# Editing a minibinder against a streptococcal DUF4298 protein

The starting design is an 86-residue helical minibinder set against a DUF4298 domain-containing protein from Streptococcus.

Target: MEARKRVEEMEKIFNRQLELNQSLSDSMAQLNQEQSTYLQLLDYYQSQTYMEDLDLSNKGYFNGIPCGVLSEDGVYNLLFDRTNLASQLRELADMLEQ

Starting design: SVEDELEKRILYVRTRRRMSNKFNEGYDTIQQQADDKAARTGDAPAAEADAAPALELYADLAQIAGEGFQQSTKDLLRFIREEVLQ

This is the structural model for those sequences.
Amino acid sequence: MEARKRVEEMEKIFNRQLELNQSLSDSMAQLNQEQSTYLQLLDYYQSQTYMEDLDLSNKGYFNGIPCGVLSEDGVYNLLFDRTNLASQLRELADMLEQ
Amino acid sequence: SVEDELEKRILYVRTRRRMSNKFNEGYDTIQQQADDKAARTGDAPAAEADAAPALELYADLAQIAGEGFQQSTKDLLRFIREEVLQ
């Protein structure tokens, strides 16, 4: 049963690698497809409309709905995460070429 | 009310100032990461080229936020002069 366990273990590794490759490819495709929507969010963050919505939030206008987009650093953190992701993808590309 | 309008204008000034500070801090962090990579790899031009788009974006965003801070400050001071200190 040593050979049977070895093949079962390798099959699990193989299937996990297939899942990881597909999940990454799908996520990258989605990021590319939604880039214009992301840029719309950045434009909003820099807009006077965002400031007006902050004021309304402080007055309780958005009570009852999720408004993390109006949090103090929510959009900033997302933007910085994008720069870190770009760096991580460059490093990942090097790893995958091994 | 005058008080409500004052609070709103103060919020605008503080928020724009905070955004400008955060973008400048992000710029400095990205530059430091590029400098660290240059030292680690020995290839400063490549490290700087990789960082350049992010550095340009953060510089632009910091400038926009800074201009917004200056304008909102002028607006607040005008409001105080015209509506509070009659």

Binder helix 1 runs from the target's M51, L54 and D55, past its acidic loop at E72 and D73, to an aromatic patch formed by its Y45, Y76 and F80. Helix 2 adds contacts with target Q46, L79, F80, T83 and R90.

All structures here are computed, and binding effects are inferred from them without measurement. Each candidate edits the incumbent, the best design so far, and is compared with it. Edited residues always belong to the binder.

## Around the aromatic patch

The first candidate is G26W/L57M. G26 grazes target Y76 and F80, and L57 grazes target L79. The pair is predicted to weaken binding sharply, and no reliable bound arrangement emerges. Tryptophan may need more room than the glycine site offers.

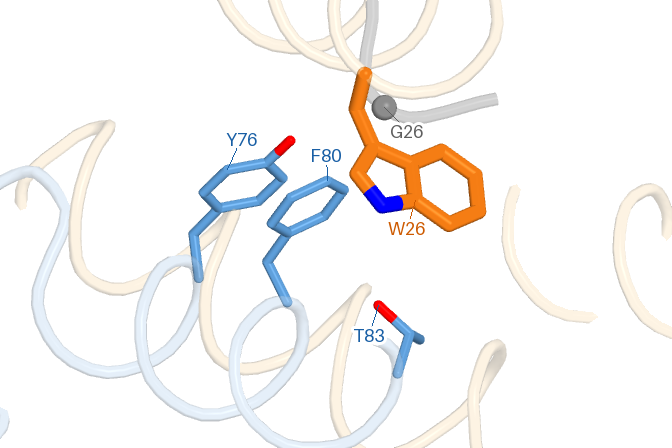
G26W is overlaid on the earlier pose near target Y76, F80 and T83, with the old side chain gray, the new one orange and target residues blue. Dashes in these pictures mark polar contacts in a single prediction; the discussion ignores those that don't recur across predictions.

In K22H/D50E, K22 forms a salt bridge with target D73 and meets Y76 through side chain and backbone, while D50 pairs with target R90. Predicted binding diminishes greatly, leaving placement uncertain. Histidine lacks lysine's reach and dependable charge, though the longer acid could also matter.

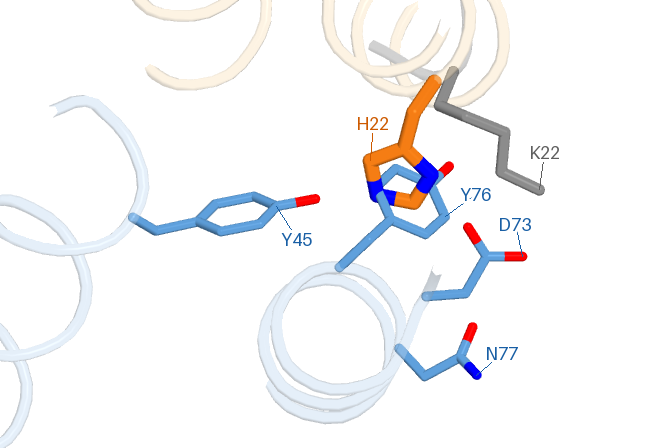
K22H is overlaid on the earlier pose near target Y45, D73, Y76 and N77.

F23N/L61Y replaces a ring nestled among target Y45, Y76 and L79, and a leucine resting against target Q46. This candidate is predicted to bind far more weakly, with no dependable pose. A small amide is probably a poor filler for a hydrophobic site.

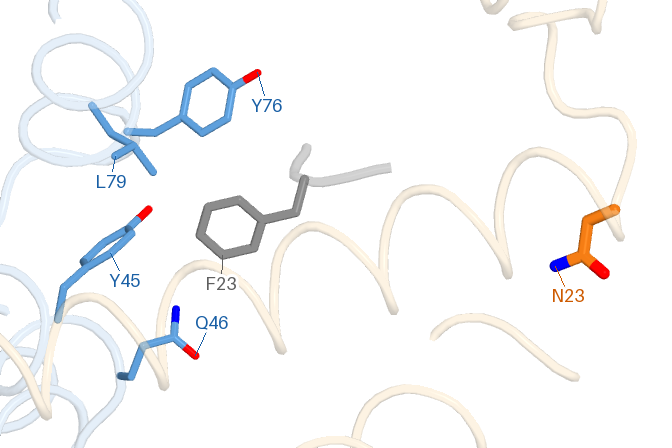
F23N is overlaid on the earlier pose near target Y45, Q46, Y76 and L79.

F23E/L61F alters the same contacts and is predicted to weaken binding severely, again without a settled pose. Burying a charge is costly, but both candidates also put a ring at 61, so position 23 cannot be singled out.

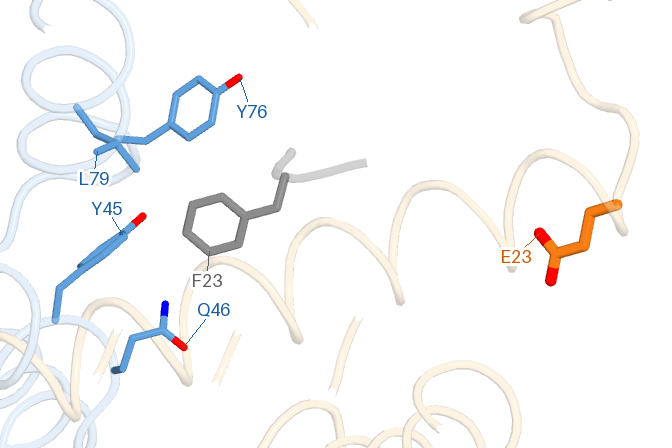
F23E is overlaid on the earlier pose near target Y45, Q46, Y76 and L79.

G26Y/Q33L changes the glycine beside target Y76 and F80 and a glutamine brushing target F80 and N84. Predicted binding diminishes steeply, and the complex is unresolved. As with tryptophan, crowding at 26 is plausible.

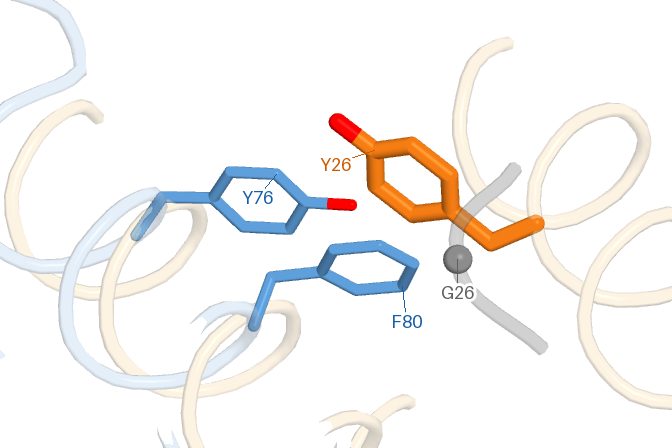
G26Y is overlaid on the earlier pose near target Y76 and F80.

Next is I30V/Y58A. I30 leans on target F80, while Y58 lies against target L79, F80 and T83 and hydrogen-bonds to the F80 backbone. Much weaker binding is predicted, with no trustworthy placement. Shrinking both side chains likely strips away hydrophobic cover around target F80.

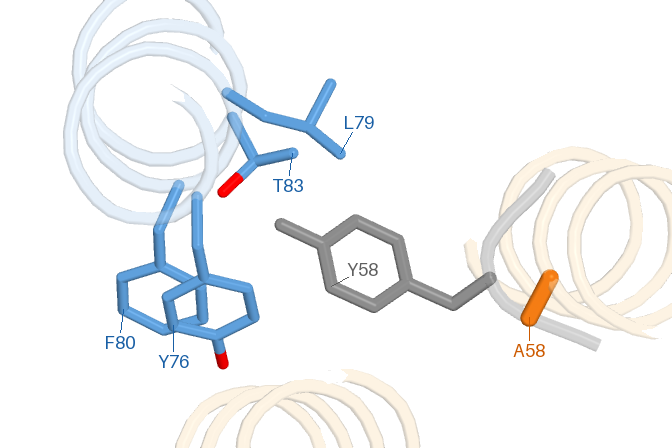
Y58A is overlaid on the earlier pose near target Y76, L79, F80 and T83.

## The acidic loop and its surroundings

In R18P/Q33L, R18 forms salt bridges with target E72 and D73, and Q33 lightly meets target F80 and N84. The edits are predicted to diminish binding greatly, and the pose becomes unreliable. Proline removes the charge and may disrupt helix 1.

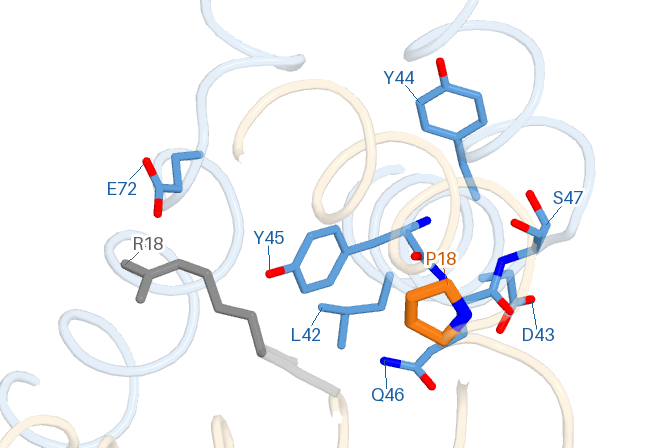
R18P is overlaid on the earlier pose, with target L42 through S47 and E72 drawn.

K8N/R16M replaces a lysine against target D55 and an arginine that touches target M51 and hydrogen-bonds to the Q46 backbone. The candidate is predicted to bind far more weakly and finds no clear position. Losing positive charge against an acidic target may contribute.

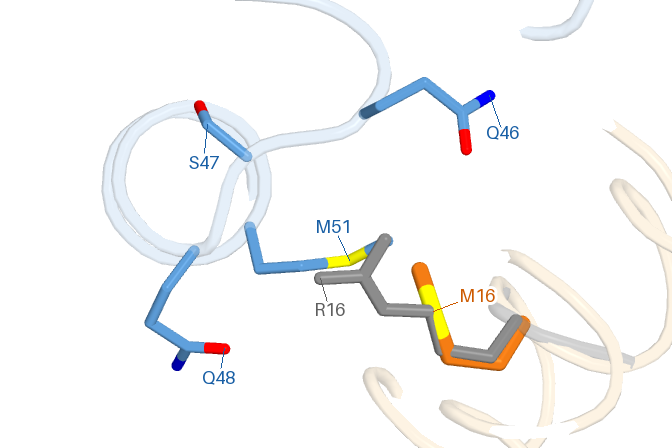
R16M is overlaid on the earlier pose near target Q46, S47, Q48 and M51.

R18Y/K22Y swaps out the basic residues that pair with target E72 and D73. Predicted binding weakens drastically, with no credible pose. The acidic loop would face bulky rings and lose its countercharges.

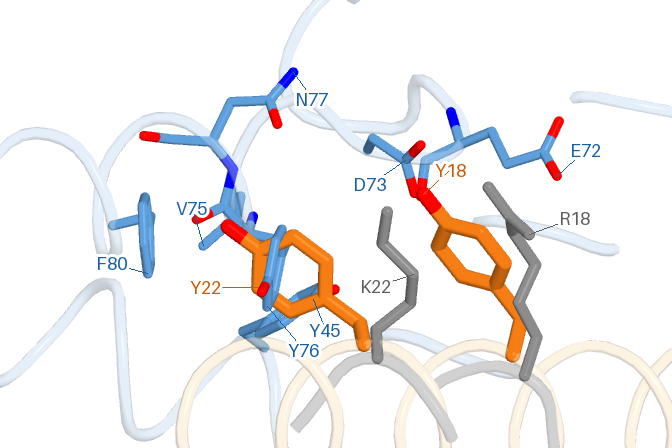
R18Y/K22Y is overlaid on the earlier pose near target Y45, E72, D73, V75, Y76, N77 and F80.

R18H/G26A edits the arginine paired with target E72 and D73 and the glycine skimming target Y76 and F80. It is predicted to boost binding and becomes the incumbent. H18 hydrogen-bonds to both acids, A26 fits against both rings, and binder Y58 shifts its hydrogen bond from the target's F80 backbone to T83. Histidine may supply a compact polar partner while alanine fills a small gap and steadies the helix, but their contributions cannot be separated.

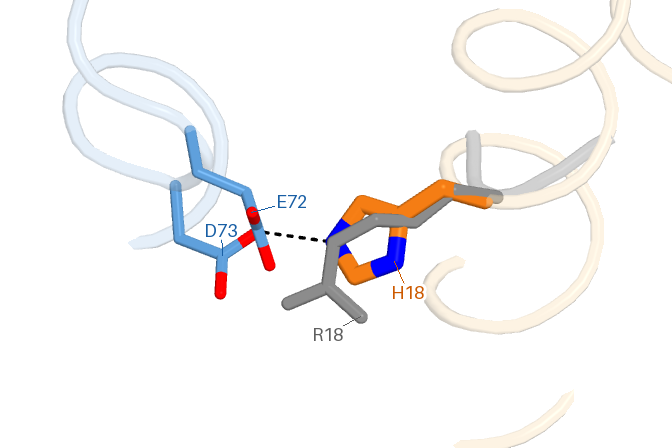
R18H is shown with target E72 and D73.

## The flanks of helix 1 and the face of helix 2

L11F/F23W enlarges L11, which touches target L54 and D55, and F23, now against target Y45 and Y76. The pair is predicted to weaken binding. W23 adds contact with target L79 and a hydrogen bond to Q46, and binder I64 also reaches Q46. However, F11 loses target D55, binder T15 loses target L54, and binder H18 loses target E72. The larger rings may nudge helix 1 out of place.

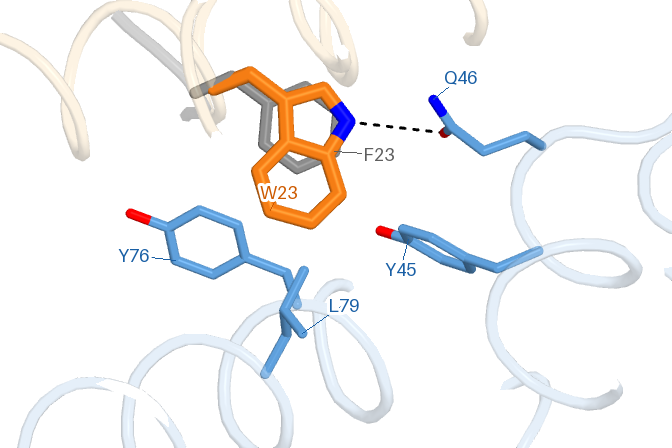
F23W is shown with target Y45, Q46, Y76 and L79.

In Y58F/I64T, Y58 covers target L79, F80 and T83 and hydrogen-bonds to T83, while I64 only skims target Q46. Far weaker binding is predicted, without a reliable pose. Phenylalanine keeps the ring but drops the hydroxyl, suggesting that the hydrogen bond matters.

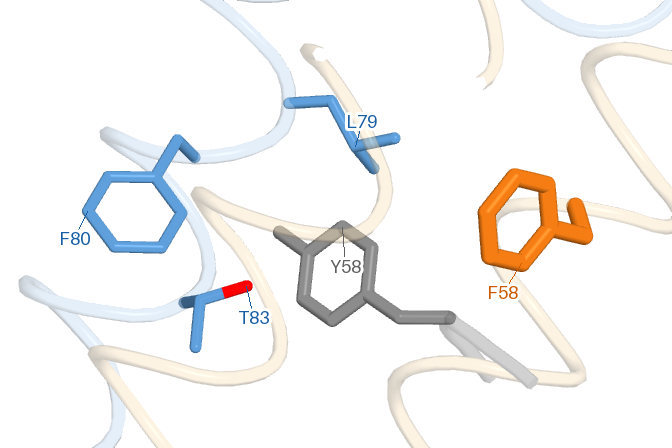
Y58F is overlaid on the earlier pose near target L79, F80 and T83.

L11R/D50S replaces the leucine against target L54 and D55 and an aspartate now only just reaching target R90. Predicted binding diminishes sharply. R11 forms a salt bridge with target D55, but both it and binder T15 lose target L54, and S50 stays marginal. The new charge pair apparently cannot repay the lost hydrophobic contact.

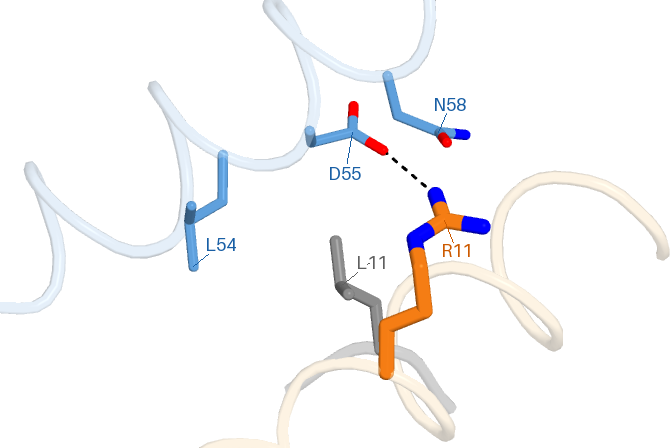
L11R is shown with target L54, D55 and N58.

K22Y/D50N edits the lysine engaging target D73 and Y76, along with the aspartate near target R90. It is predicted to bind much more weakly, and its placement is doubtful. Like the earlier edits at 22, it gives up the charge that complements target D73.

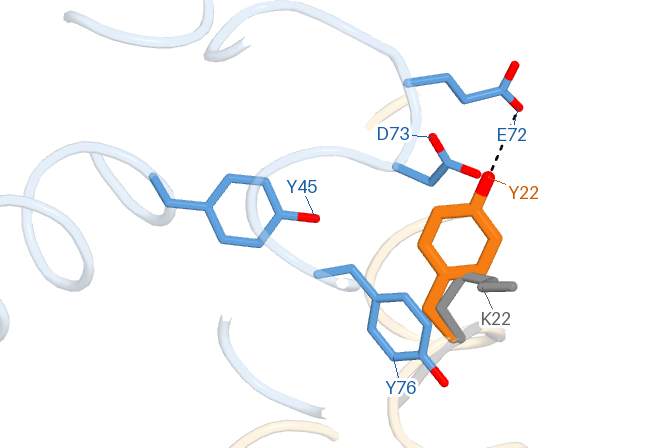
K22Y is shown with target Y45, E72, D73 and Y76.

H18R/Y58F changes the hydrogen-bond partners of target E72, D73 and T83. Predicted binding weakens greatly, with no settled complex. The starting design accommodates arginine at 18, so suspicion again falls on the missing hydroxyl, although Y58F is never tested alone.

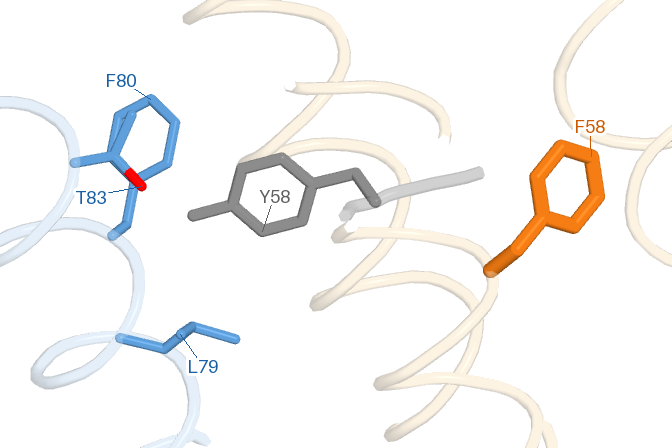
Y58F is overlaid on the earlier pose beside target L79, F80 and T83.

Y12E/Y58Q removes one ring from target M51 and another from target L79, F80 and T83. The edits are predicted to diminish binding severely and leave no convincing pose. Flexible polar side chains probably cannot replace those broad surfaces.

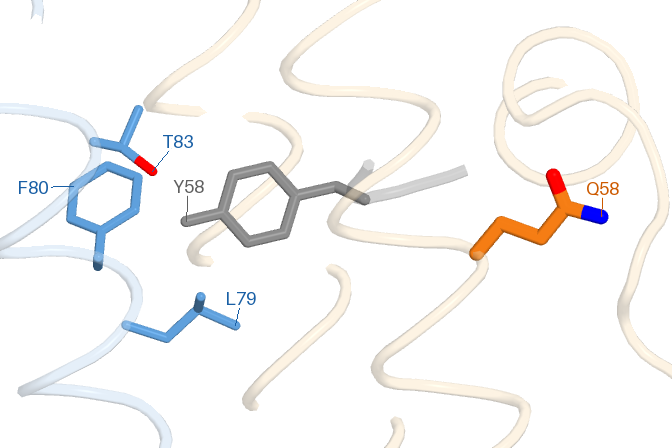
Y58Q is overlaid on the earlier pose near target L79, F80 and T83.

## The rim near target Q46 and F80

In R16Y/G68R, R16 now rests on target M51, and G68 has no lasting target contact. This candidate is predicted to bind more tightly and becomes the incumbent. Y16 keeps the M51 contact, and R68 hydrogen-bonds to the target's Q46 backbone, as R16 did at the start. Binder Y12 gains a hydrogen bond to target Q48, and binder M19 meets target Y50. Together, the edits seem to extend and tighten this edge.

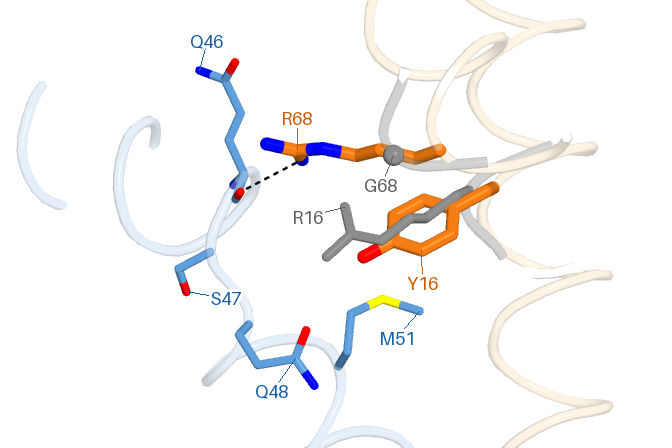
R16Y/G68R is shown with target Q46, S47, Q48 and M51.

S20R/T29A changes a serine with no persistent target contact and a threonine against target F80. Predicted binding is essentially unchanged, so the incumbent stays. R20 finds no partner, and A29 still meets F80. Binder Q33 gains a hydrogen bond to target N84 and binder R40 a salt bridge to target E91, perhaps too exposed to add much.

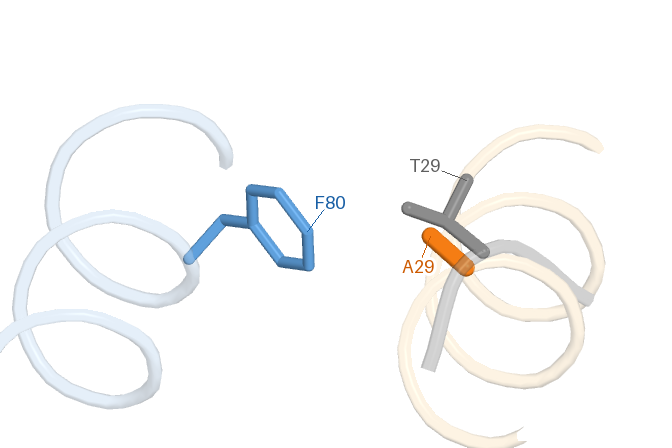
T29A is shown with target F80.

A26G/T29A trims the alanine against target Y76 and F80 and the threonine against F80. It is predicted to bind about equally well and is not carried forward. G26 makes a backbone hydrogen bond to target Y76, A29 retains F80, and the links to target N84 and E91 recur. Binder Y58 regains its hydrogen bond to the target's F80 backbone but no longer lies against T83, and binder F23 loses target Y45. These changes may cancel, and alanine at 26 seems dispensable in this setting.

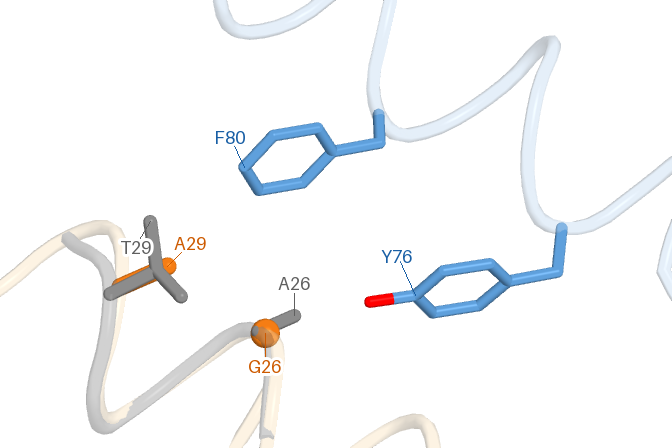
A26G/T29A is shown with target Y76 and F80.

## What this target wants

The best design carries R16Y/R18H/G26A/G68R. Its interface is modelled with confidence, and it is predicted to bind far more tightly than the start.

Final design: SVEDELEKRILYVRTYRHMSNKFNEAYDTIQQQADDKAARTGDAPAAEADAAPALELYADLAQIAGERFQQSTKDLLRFIREEVLQ

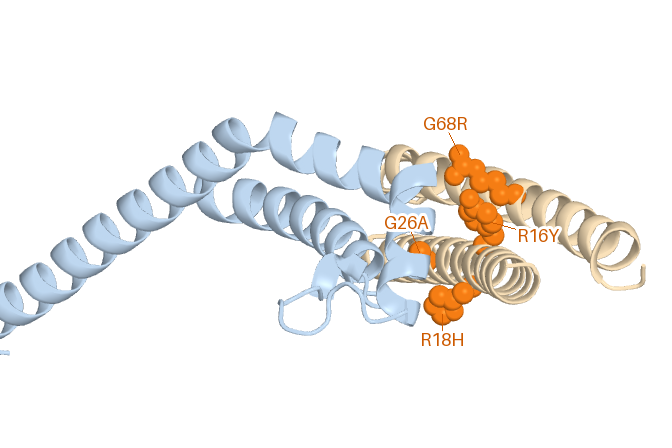
The final complex shows the target in pale blue, the binder in pale orange and side chains that differ from the start as orange spheres.

Because edits come in pairs, preferences at single positions remain inferences. The predictions favor hydrophobic cover for the target's aromatic patch from binder F23, I30 and Y58, with the tyrosine's hydroxyl available to target T83 or nearby backbone. Binder position 26 suits alanine or glycine, and 29 accepts threonine or alanine.

At the target's acidic loop, they favor lysine at binder 22 and a compact hydrogen-bonding histidine at 18. Binder L11, Y12, T15 and Y16 cover the target's M51 and L54 surface, while binder R68 reaches the target's Q46 backbone.

The predictions argue against rings at binder 26, polar or larger replacements for F23, proline within helix 1, losing K22 or Y58, and trading the hydrophobic contact of L11 for a salt bridge.